Biochemist: The target is a DUF4352 domain-containing protein from Candidatus Pacearchaeota, possibly a single domain of it.

Target sequence: MVEEGVTKFGKNIKLVCDDVNFEASYSAGTISIANTGNVPIFRVSLQMTTGGNYQTKDITEFSGGSSWPTNGLNQGGTFSGTIDVGSAEKIIVSPILIGTSAKGKKTFICGGQYGQELAV

Starting minibinder: NRDARLFYNFFPQAIDALKRFEKERHTSKGEPIAIQVAFLLRVMAKFAKKSKKRRKIVRELEAELRRLQQ

Predicted complex (target, then binder):
């Protein structure tokens, strides 16, 4: 039936995606992310593209991403880590937010226009 | 001032990363740390555009990174 909404800051979590601001870079196996907005970034999703294939992983699924802050990357915080993307030709980095639903905490991926494309 | 607040949030992180780079630049950890420093300086530069003082800080840190990479 109708999925219950996930909220953060008193609004639907999809609307919070508009308020996320971050800088990202990938160079020589190292991903760097800086939170330049005021919305905590709970985690990030990496979509790795090789030819016509896609694979998507949470940053914490990489050994170099296990040091991502447990409670998220807060404003003014920076993450850097060695991330092995295999043979991927590009990466899309999308913020993952955490909010509240009727069933407890729930994550939401700010995909599409909110992702940043990085060349490998 | 939002620009100053963000700039000075990233500033100590850049200093710490530069110190780590100086210590590790001849090891396998050197390149990732240098990349981290360059990233932090690029972020800081975005919040330095309206301030001669902050732009000077960024230029000095960029020069120090280049010196250490030699």
């Amino acid at each position: 039936m109708v999925e219950e909404g996930v909220t953060k800051f008193g609004k639907n979590i999809k609307l919070v995606c508009d308020d996320v601001n971050f800088e990202a870079s990938y160079s020589a196996g190292t991903i760097s992310i800086a939170n330049t907005g005021n919305v905590p970034i709970f985690r990030v999703s990496l979509q790795m593209t090789t030819g016509g294939n896609y694979q998507t992983k949470d940053i914490t699924e990489f050994s170099g991403g296990s040091s991502w802050p447990t409670n998220g990357l807060n404003q003014g915080g920076t993450f850097s880590g060695t991330i092995d993307v295999g043979s991927a030709e590009k990466i899309i980095v999308s913020p993952i937010l955490i909010g509240t639903s009727a069933k407890g905490k729930k994550t939401f991926i700010c995909g599409g226009q909110y992702g940043q494309e990085l060349a490998v | 001032n939002r620009d100053a607040r963000l700039f000075y949030n990233f500033f100590p992180q850049a200093i710490d990363a530069l110190k780590r780079f100086e210590k590790e630049r001849h090891t396998s950890k050197g390149e990732p740390i240098a990349i981290q420093v360059a990233f932090l300086l690029r972020v800081m530069a975005k919040f330095a555009k309206k301030s001669k003082k902050r732009r000077k800080i960024v230029r000095e840190l960029e020069a120090e990174l280049r010196r250490l990479q030699q």

Structural biologist: Every structure and outcome we discuss is a model's prediction, plausible but untested by experiment.

Biochemist: What does Arg5→Asn + Arg42→Gln do to the binder?

Structural biologist: It is predicted to bind worse than the starting design. Arg5, on helix 1, grazes the target's Gln75, while Arg42, on helix 2, brushes its Glu23, Ala24 and Ser25. Neither replacement keeps a steady contact. Lost reach or positive charge may matter, but the two changes can't be separated.

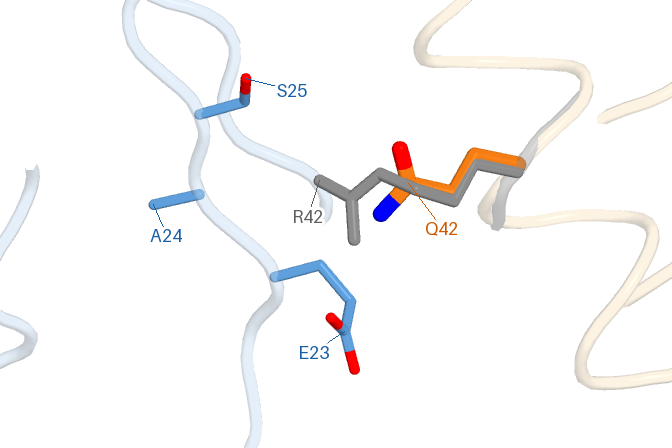
Arg42→Gln near the target's Glu23, Ala24 and Ser25, with the old side chain gray, the new one orange and target residues blue. Dashes in these pictures mark polar contacts in a single prediction; the description keeps to bonds found in a majority of the models.

Biochemist: And Phe39→Leu, on helix 2?

Structural biologist: Predicted binding is far worse. The ring lies across a patch of target strands formed by Glu23, Ala24, Ser25, Ser32, Ile33 and Ala34. With leucine, the model finds no reliable placement for the binder. These mostly small residues probably need a broad, flat cover that leucine cannot supply.

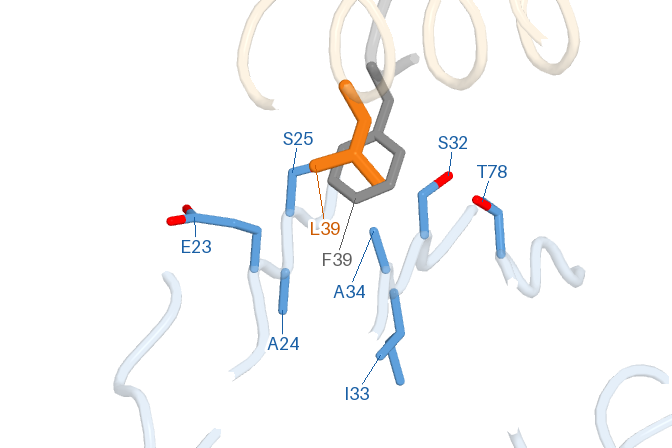
Phe39→Leu beside the target's Glu23 to Ser25 and Ser32 to Ala34.

Biochemist: What about Phe39→Asn?

Structural biologist: That is also predicted to bind far worse, with no dependable binding arrangement. Asparagine could hydrogen-bond to the target's serines, but that apparently cannot replace a large nonpolar ring.

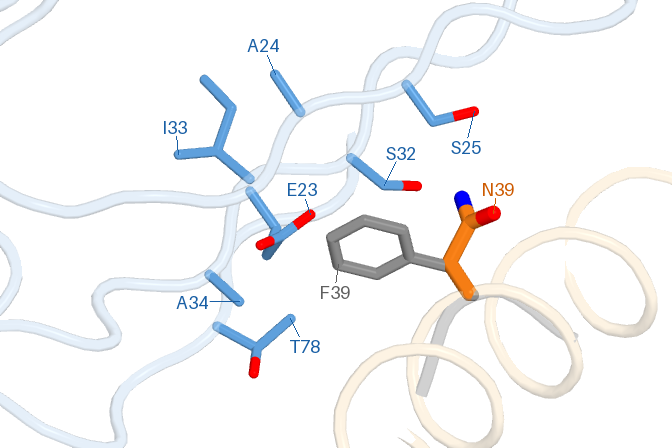
Phe39→Asn laid onto the earlier design's pose, near the target's Ser25, Ser32 and Ala34.

Biochemist: How does Leu6→Glu fare on helix 1?

Structural biologist: It is predicted to bind worse. Leucine rests against the target's loop residues Thr36 and Gln75, which glutamate only skims. A charged group probably prefers water to settling against that loop surface.

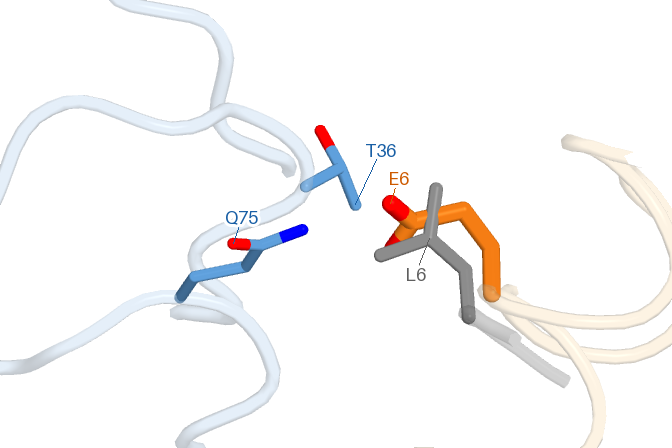
Leu6→Glu next to the target's Thr36 and Gln75.

Biochemist: Suppose we take Phe39→Tyr + Leu40→Ser.

Structural biologist: The prediction is far worse binding, and the binder's position becomes uncertain. Tyrosine keeps the ring but adds a hydroxyl, while serine removes the nonpolar side chain that meets the target's Thr78. Either could be responsible, so this doesn't rule out tyrosine alone.

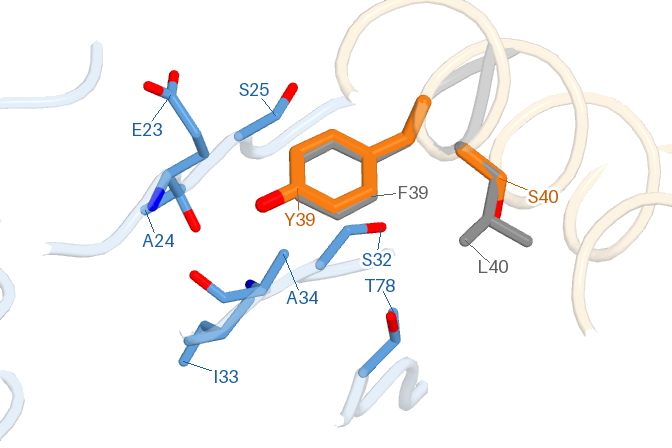
Phe39→Tyr + Leu40→Ser laid onto the earlier design's pose, near the target's Ser25, Ala34 and Thr78.

Biochemist: What happens with Ile35→Val, on helix 2?

Structural biologist: It is predicted to bind about as well, so the starting design remains the current lead. Isoleucine touches the target's Ser27 and Thr30, whereas valine keeps only Thr30. The extra reach to Ser27 seems dispensable.

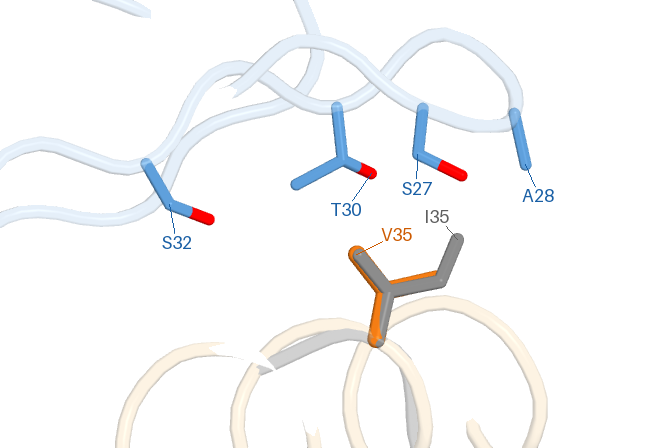
Ile35→Val near the target's Ser27 and Thr30.

Biochemist: And Ile35→Asn?

Structural biologist: This mutant is predicted to bind worse. Asparagine loses the target's Thr30 and only brushes Ser27 and Ala28, although the binder's Glu31 now settles against Ala28. Taken with valine, this suggests that nonpolar contact with Thr30 is what counts.

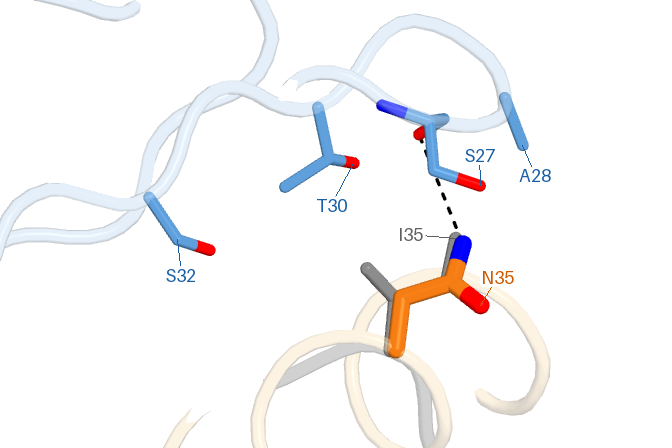
Ile35→Asn among the target's Ser27, Ala28, Thr30 and Ser32.

Biochemist: What does Gln36→Glu + Glu64→Leu give?

Structural biologist: It is predicted to bind better, and becomes the current lead with both changes. Glutamate sits against the target's Ser80, just as glutamine does. Position 64, on helix 3, has no steady target contact either way. Leucine might stabilize that helix, but the contacts don't explain the gain or show which change supplies it.

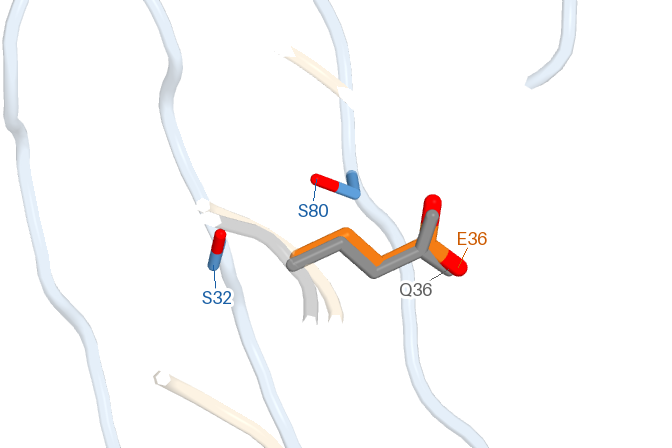
Gln36→Glu near the target's Ser32 and Ser80.

Biochemist: On that background, what about Leu6→Val + Phe39→Thr?

Structural biologist: Far worse binding is predicted, without a trustworthy fit to the target. In the current lead, Leu6 meets the target's Gln75, and Phe39 covers its usual patch plus Thr78. Losing the ring would probably suffice, given the earlier mutants, so we learn little about valine.

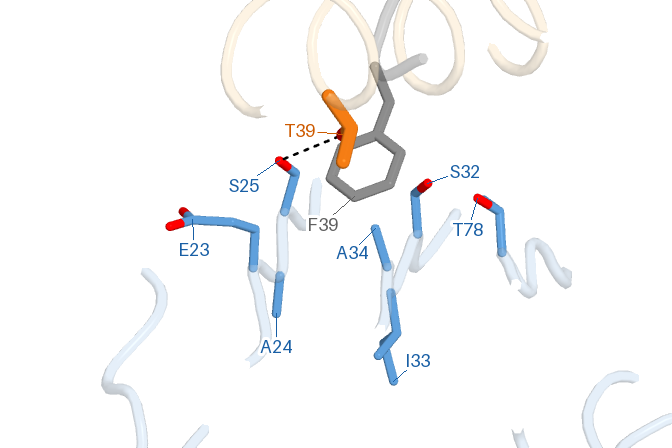
Phe39→Thr beside the target's Glu23 to Ser25, Ser32 to Ala34 and Thr78.

Biochemist: How about Gln13→Val + Phe47→Tyr?

Structural biologist: The pair is predicted to bind worse. Gln13, on helix 1, hydrogen-bonds to the target's backbone at Gly76 and Thr78, and to the Thr78 side chain. Valine cannot make those bonds and just grazes Thr78. Tyrosine preserves Phe47's contact with the target's Thr36, while the binder's Val43 loses Ala34. I suspect the missing bonds, though both changes could contribute.

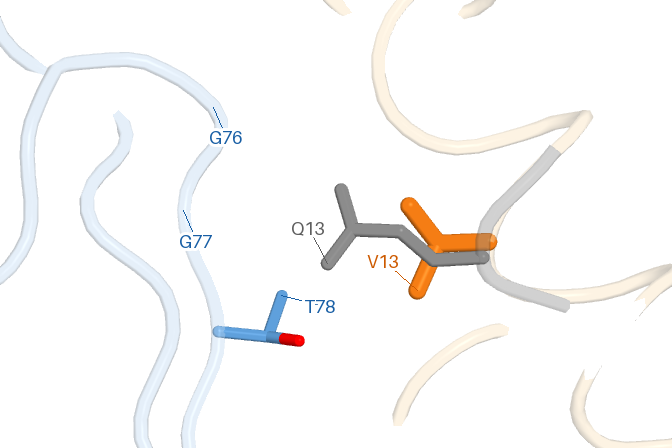
Gln13→Val by the target's Gly76, Gly77 and Thr78.

Biochemist: And Gln13→Leu by itself?

Structural biologist: Again, predicted binding is worse. Leucine is close to glutamine in size, yet only skims the target's Gly76 and Thr78. This points to the amide, which can both donate and accept hydrogen bonds, a useful match for a strand's exposed backbone.

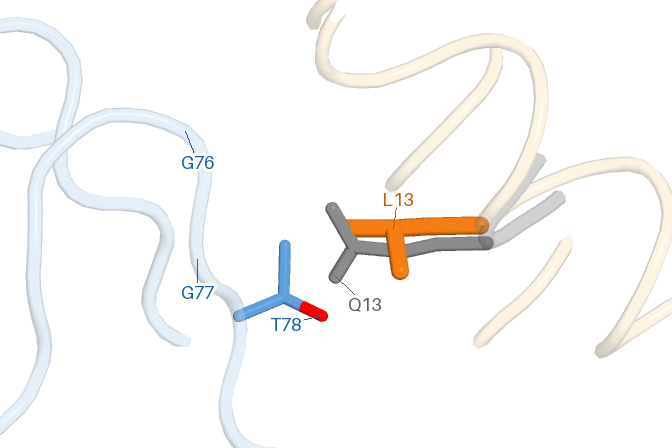
Gln13→Leu alongside the target's Gly76, Gly77 and Thr78.

Biochemist: What does Val43→His do on helix 2?

Structural biologist: It is predicted to bind far worse, and the model cannot settle on a placement. Valine fits against the target's Glu23 and Ala34, one helical turn from the binder's Phe39. A larger, polar ring probably crowds that spot.

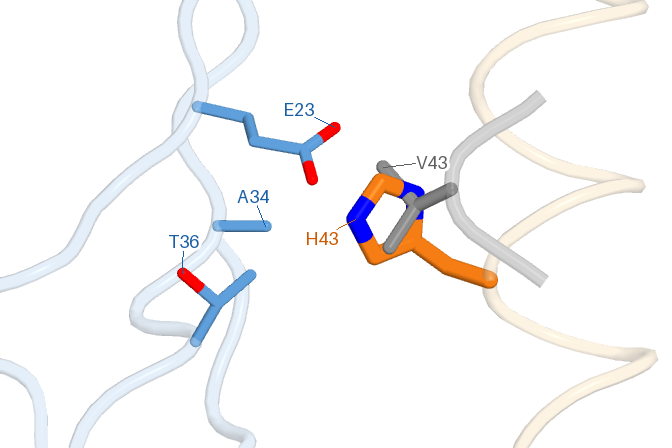
Val43→His near the target's Glu23, Ala34 and Thr36.

Biochemist: What about Arg5→Ala + Glu31→Arg?

Structural biologist: Predicted binding is essentially unchanged, and the current lead stays. Alanine gives up the hydrogen bond that Arg5 makes to the target's Gln75 in this lead, and the binder's Arg2 loses its bond to the target's Thr36 backbone. Position 31 grazes the target's Ala28 with either charge. Those bonds look expendable, unless the changes offset each other.

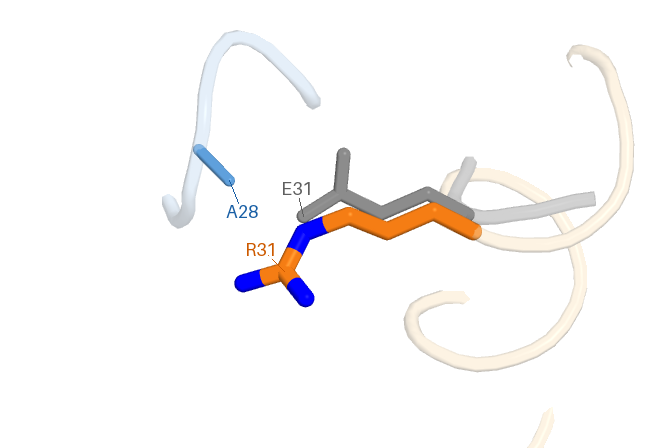
Glu31→Arg near the target's Ala28.

Biochemist: Returning to helix 1, how does Gln13→Phe do?

Structural biologist: It is predicted to bind far worse. The ring leans on the target's Gly77, but the hydrogen bonds to Gly76 and Thr78 are gone. Its bulk may compound that loss, which would explain why it fares worse than leucine.

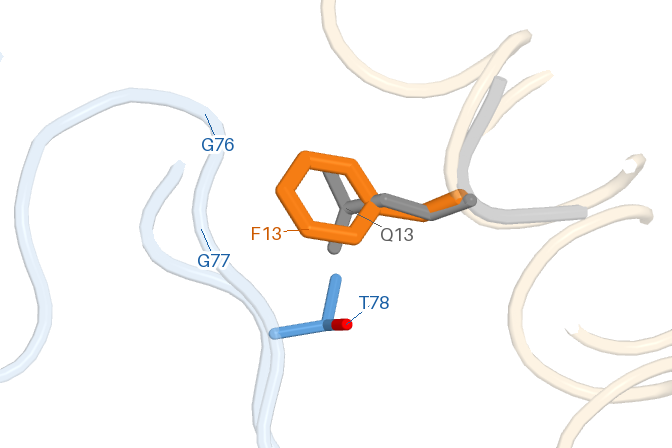
Gln13→Phe beside the target's Gly76, Gly77 and Thr78.

Biochemist: And Asn9→Ser, a turn earlier?

Structural biologist: This one is predicted to bind better, and joins Glu36 and Leu64 in the current lead. In the previous lead, asparagine only brushes the target's Gln75 and Gly76, whereas serine nestles against Gly76. The binder's Arg42 also gains a hydrogen bond to the target's Ser25. A smaller side chain may let the helices seat more snugly.

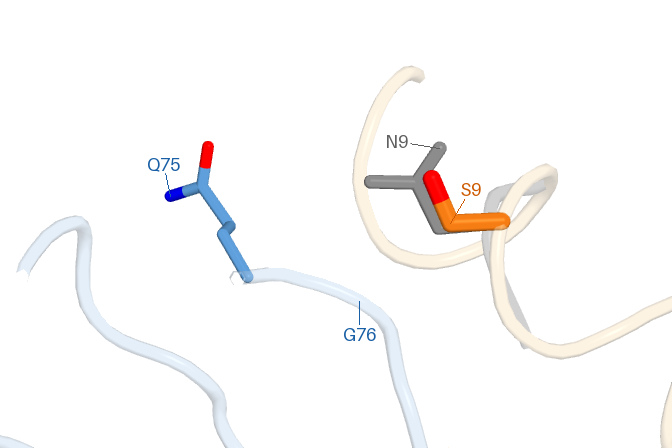
Asn9→Ser next to the target's Gln75 and Gly76.

Biochemist: What follows from the binder's Glu36→Thr?

Structural biologist: Predicted binding becomes far worse, with no convincing docked arrangement. Glutamate and glutamine both reach the target's Ser80. Threonine is shorter and branches near the backbone, so it may fall short or unsettle helix 2.

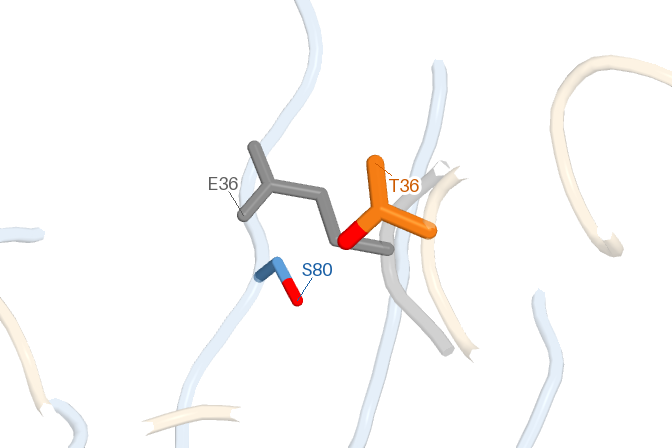
Glu36→Thr laid onto the earlier design's pose, near the target's Ser80.

Biochemist: How does Phe10→Tyr + Ile35→Leu compare?

Structural biologist: It is predicted to bind worse. Phe10, on helix 1, contacts the target's Ala34, Thr36, Gly76 and Thr78. Tyrosine loses Thr36 but gains a hydrogen bond to the target's Asn35 backbone. Leucine, like isoleucine, meets Ser27 and Thr30. Burying the hydroxyl may cost more than its bond repays, but leucine's shape could also be responsible.

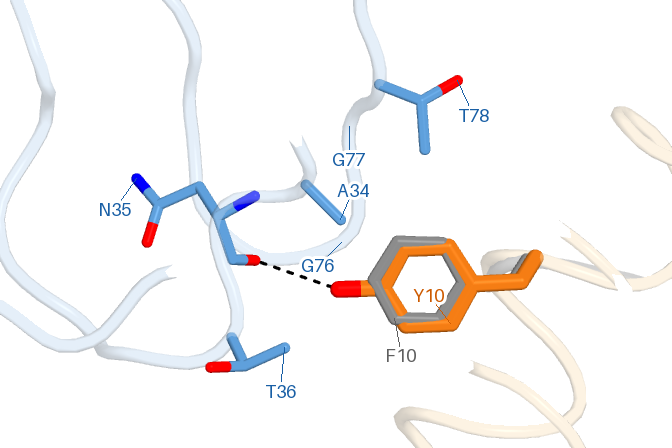
Phe10→Tyr among the target's Ala34 to Thr36 and Gly76 to Thr78.

Biochemist: And Leu64→Met, on helix 3?

Structural biologist: It is predicted to bind much the same, so leucine stays. Neither side chain makes steady contact with the target, and both are nonpolar and suit a helix, which may be why they seem interchangeable.

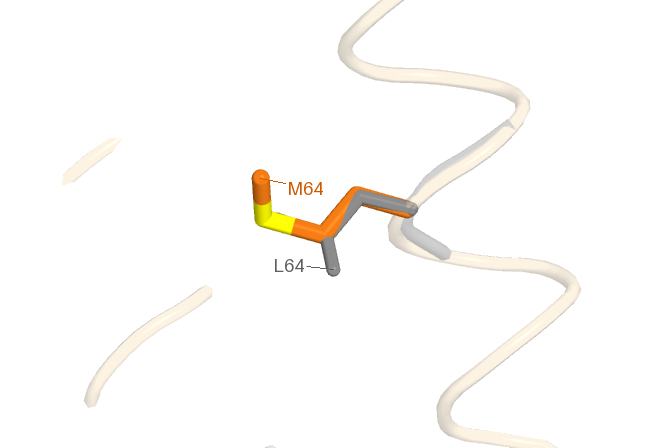
Leu64→Met, with no target residue close enough to be drawn.

Biochemist: Which design comes out best overall?

Structural biologist: The one carrying Asn9→Ser + Gln36→Glu + Glu64→Leu. It is predicted to bind far better than the starting design, and its interface is modelled with confidence.

Final sequence: NRDARLFYSFFPQAIDALKRFEKERHTSKGEPIAIEVAFLLRVMAKFAKKSKKRRKIVRELEALLRRLQQ

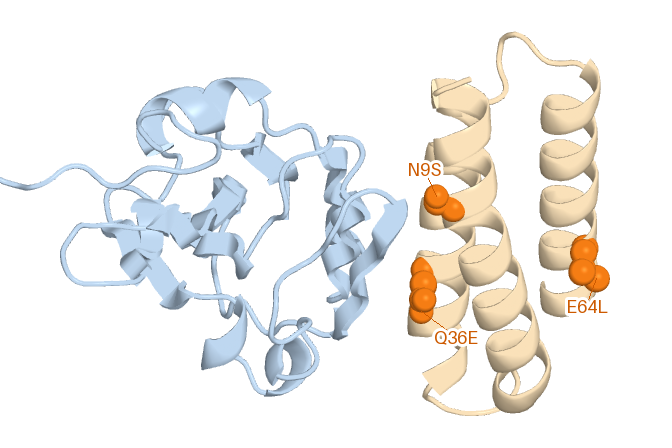
The final complex, with the target pale blue, the binder pale orange and side chains that differ from the start as orange spheres.

Biochemist: So what does this target want from a binder?

Structural biologist: The predictions favor two helices lying against its strands. On helix 2, they favor Phe39 over the patch around the target's Ser25 and Ala34, with compact Val43 beside it. Binder position 35 suits isoleucine or valine against Thr30, and position 36 a long side chain such as glutamate against Ser80. On helix 1, they favor Gln13 bonding to the target's Gly76 and Thr78, small Ser9 against Gly76, and nonpolar Leu6 against Gln75.

The best design also keeps Phe10, Leu40 and Phe47 as nonpolar contacts, Lys46 in a salt bridge with the target's Glu23, and hydrogen bonds from Arg2 and Arg42, though none of these is changed alone. In the binder, the predictions argue against shrinking Phe39, making position 13 nonpolar, or placing histidine at 43, threonine at 36, asparagine at 35 or glutamate at 6.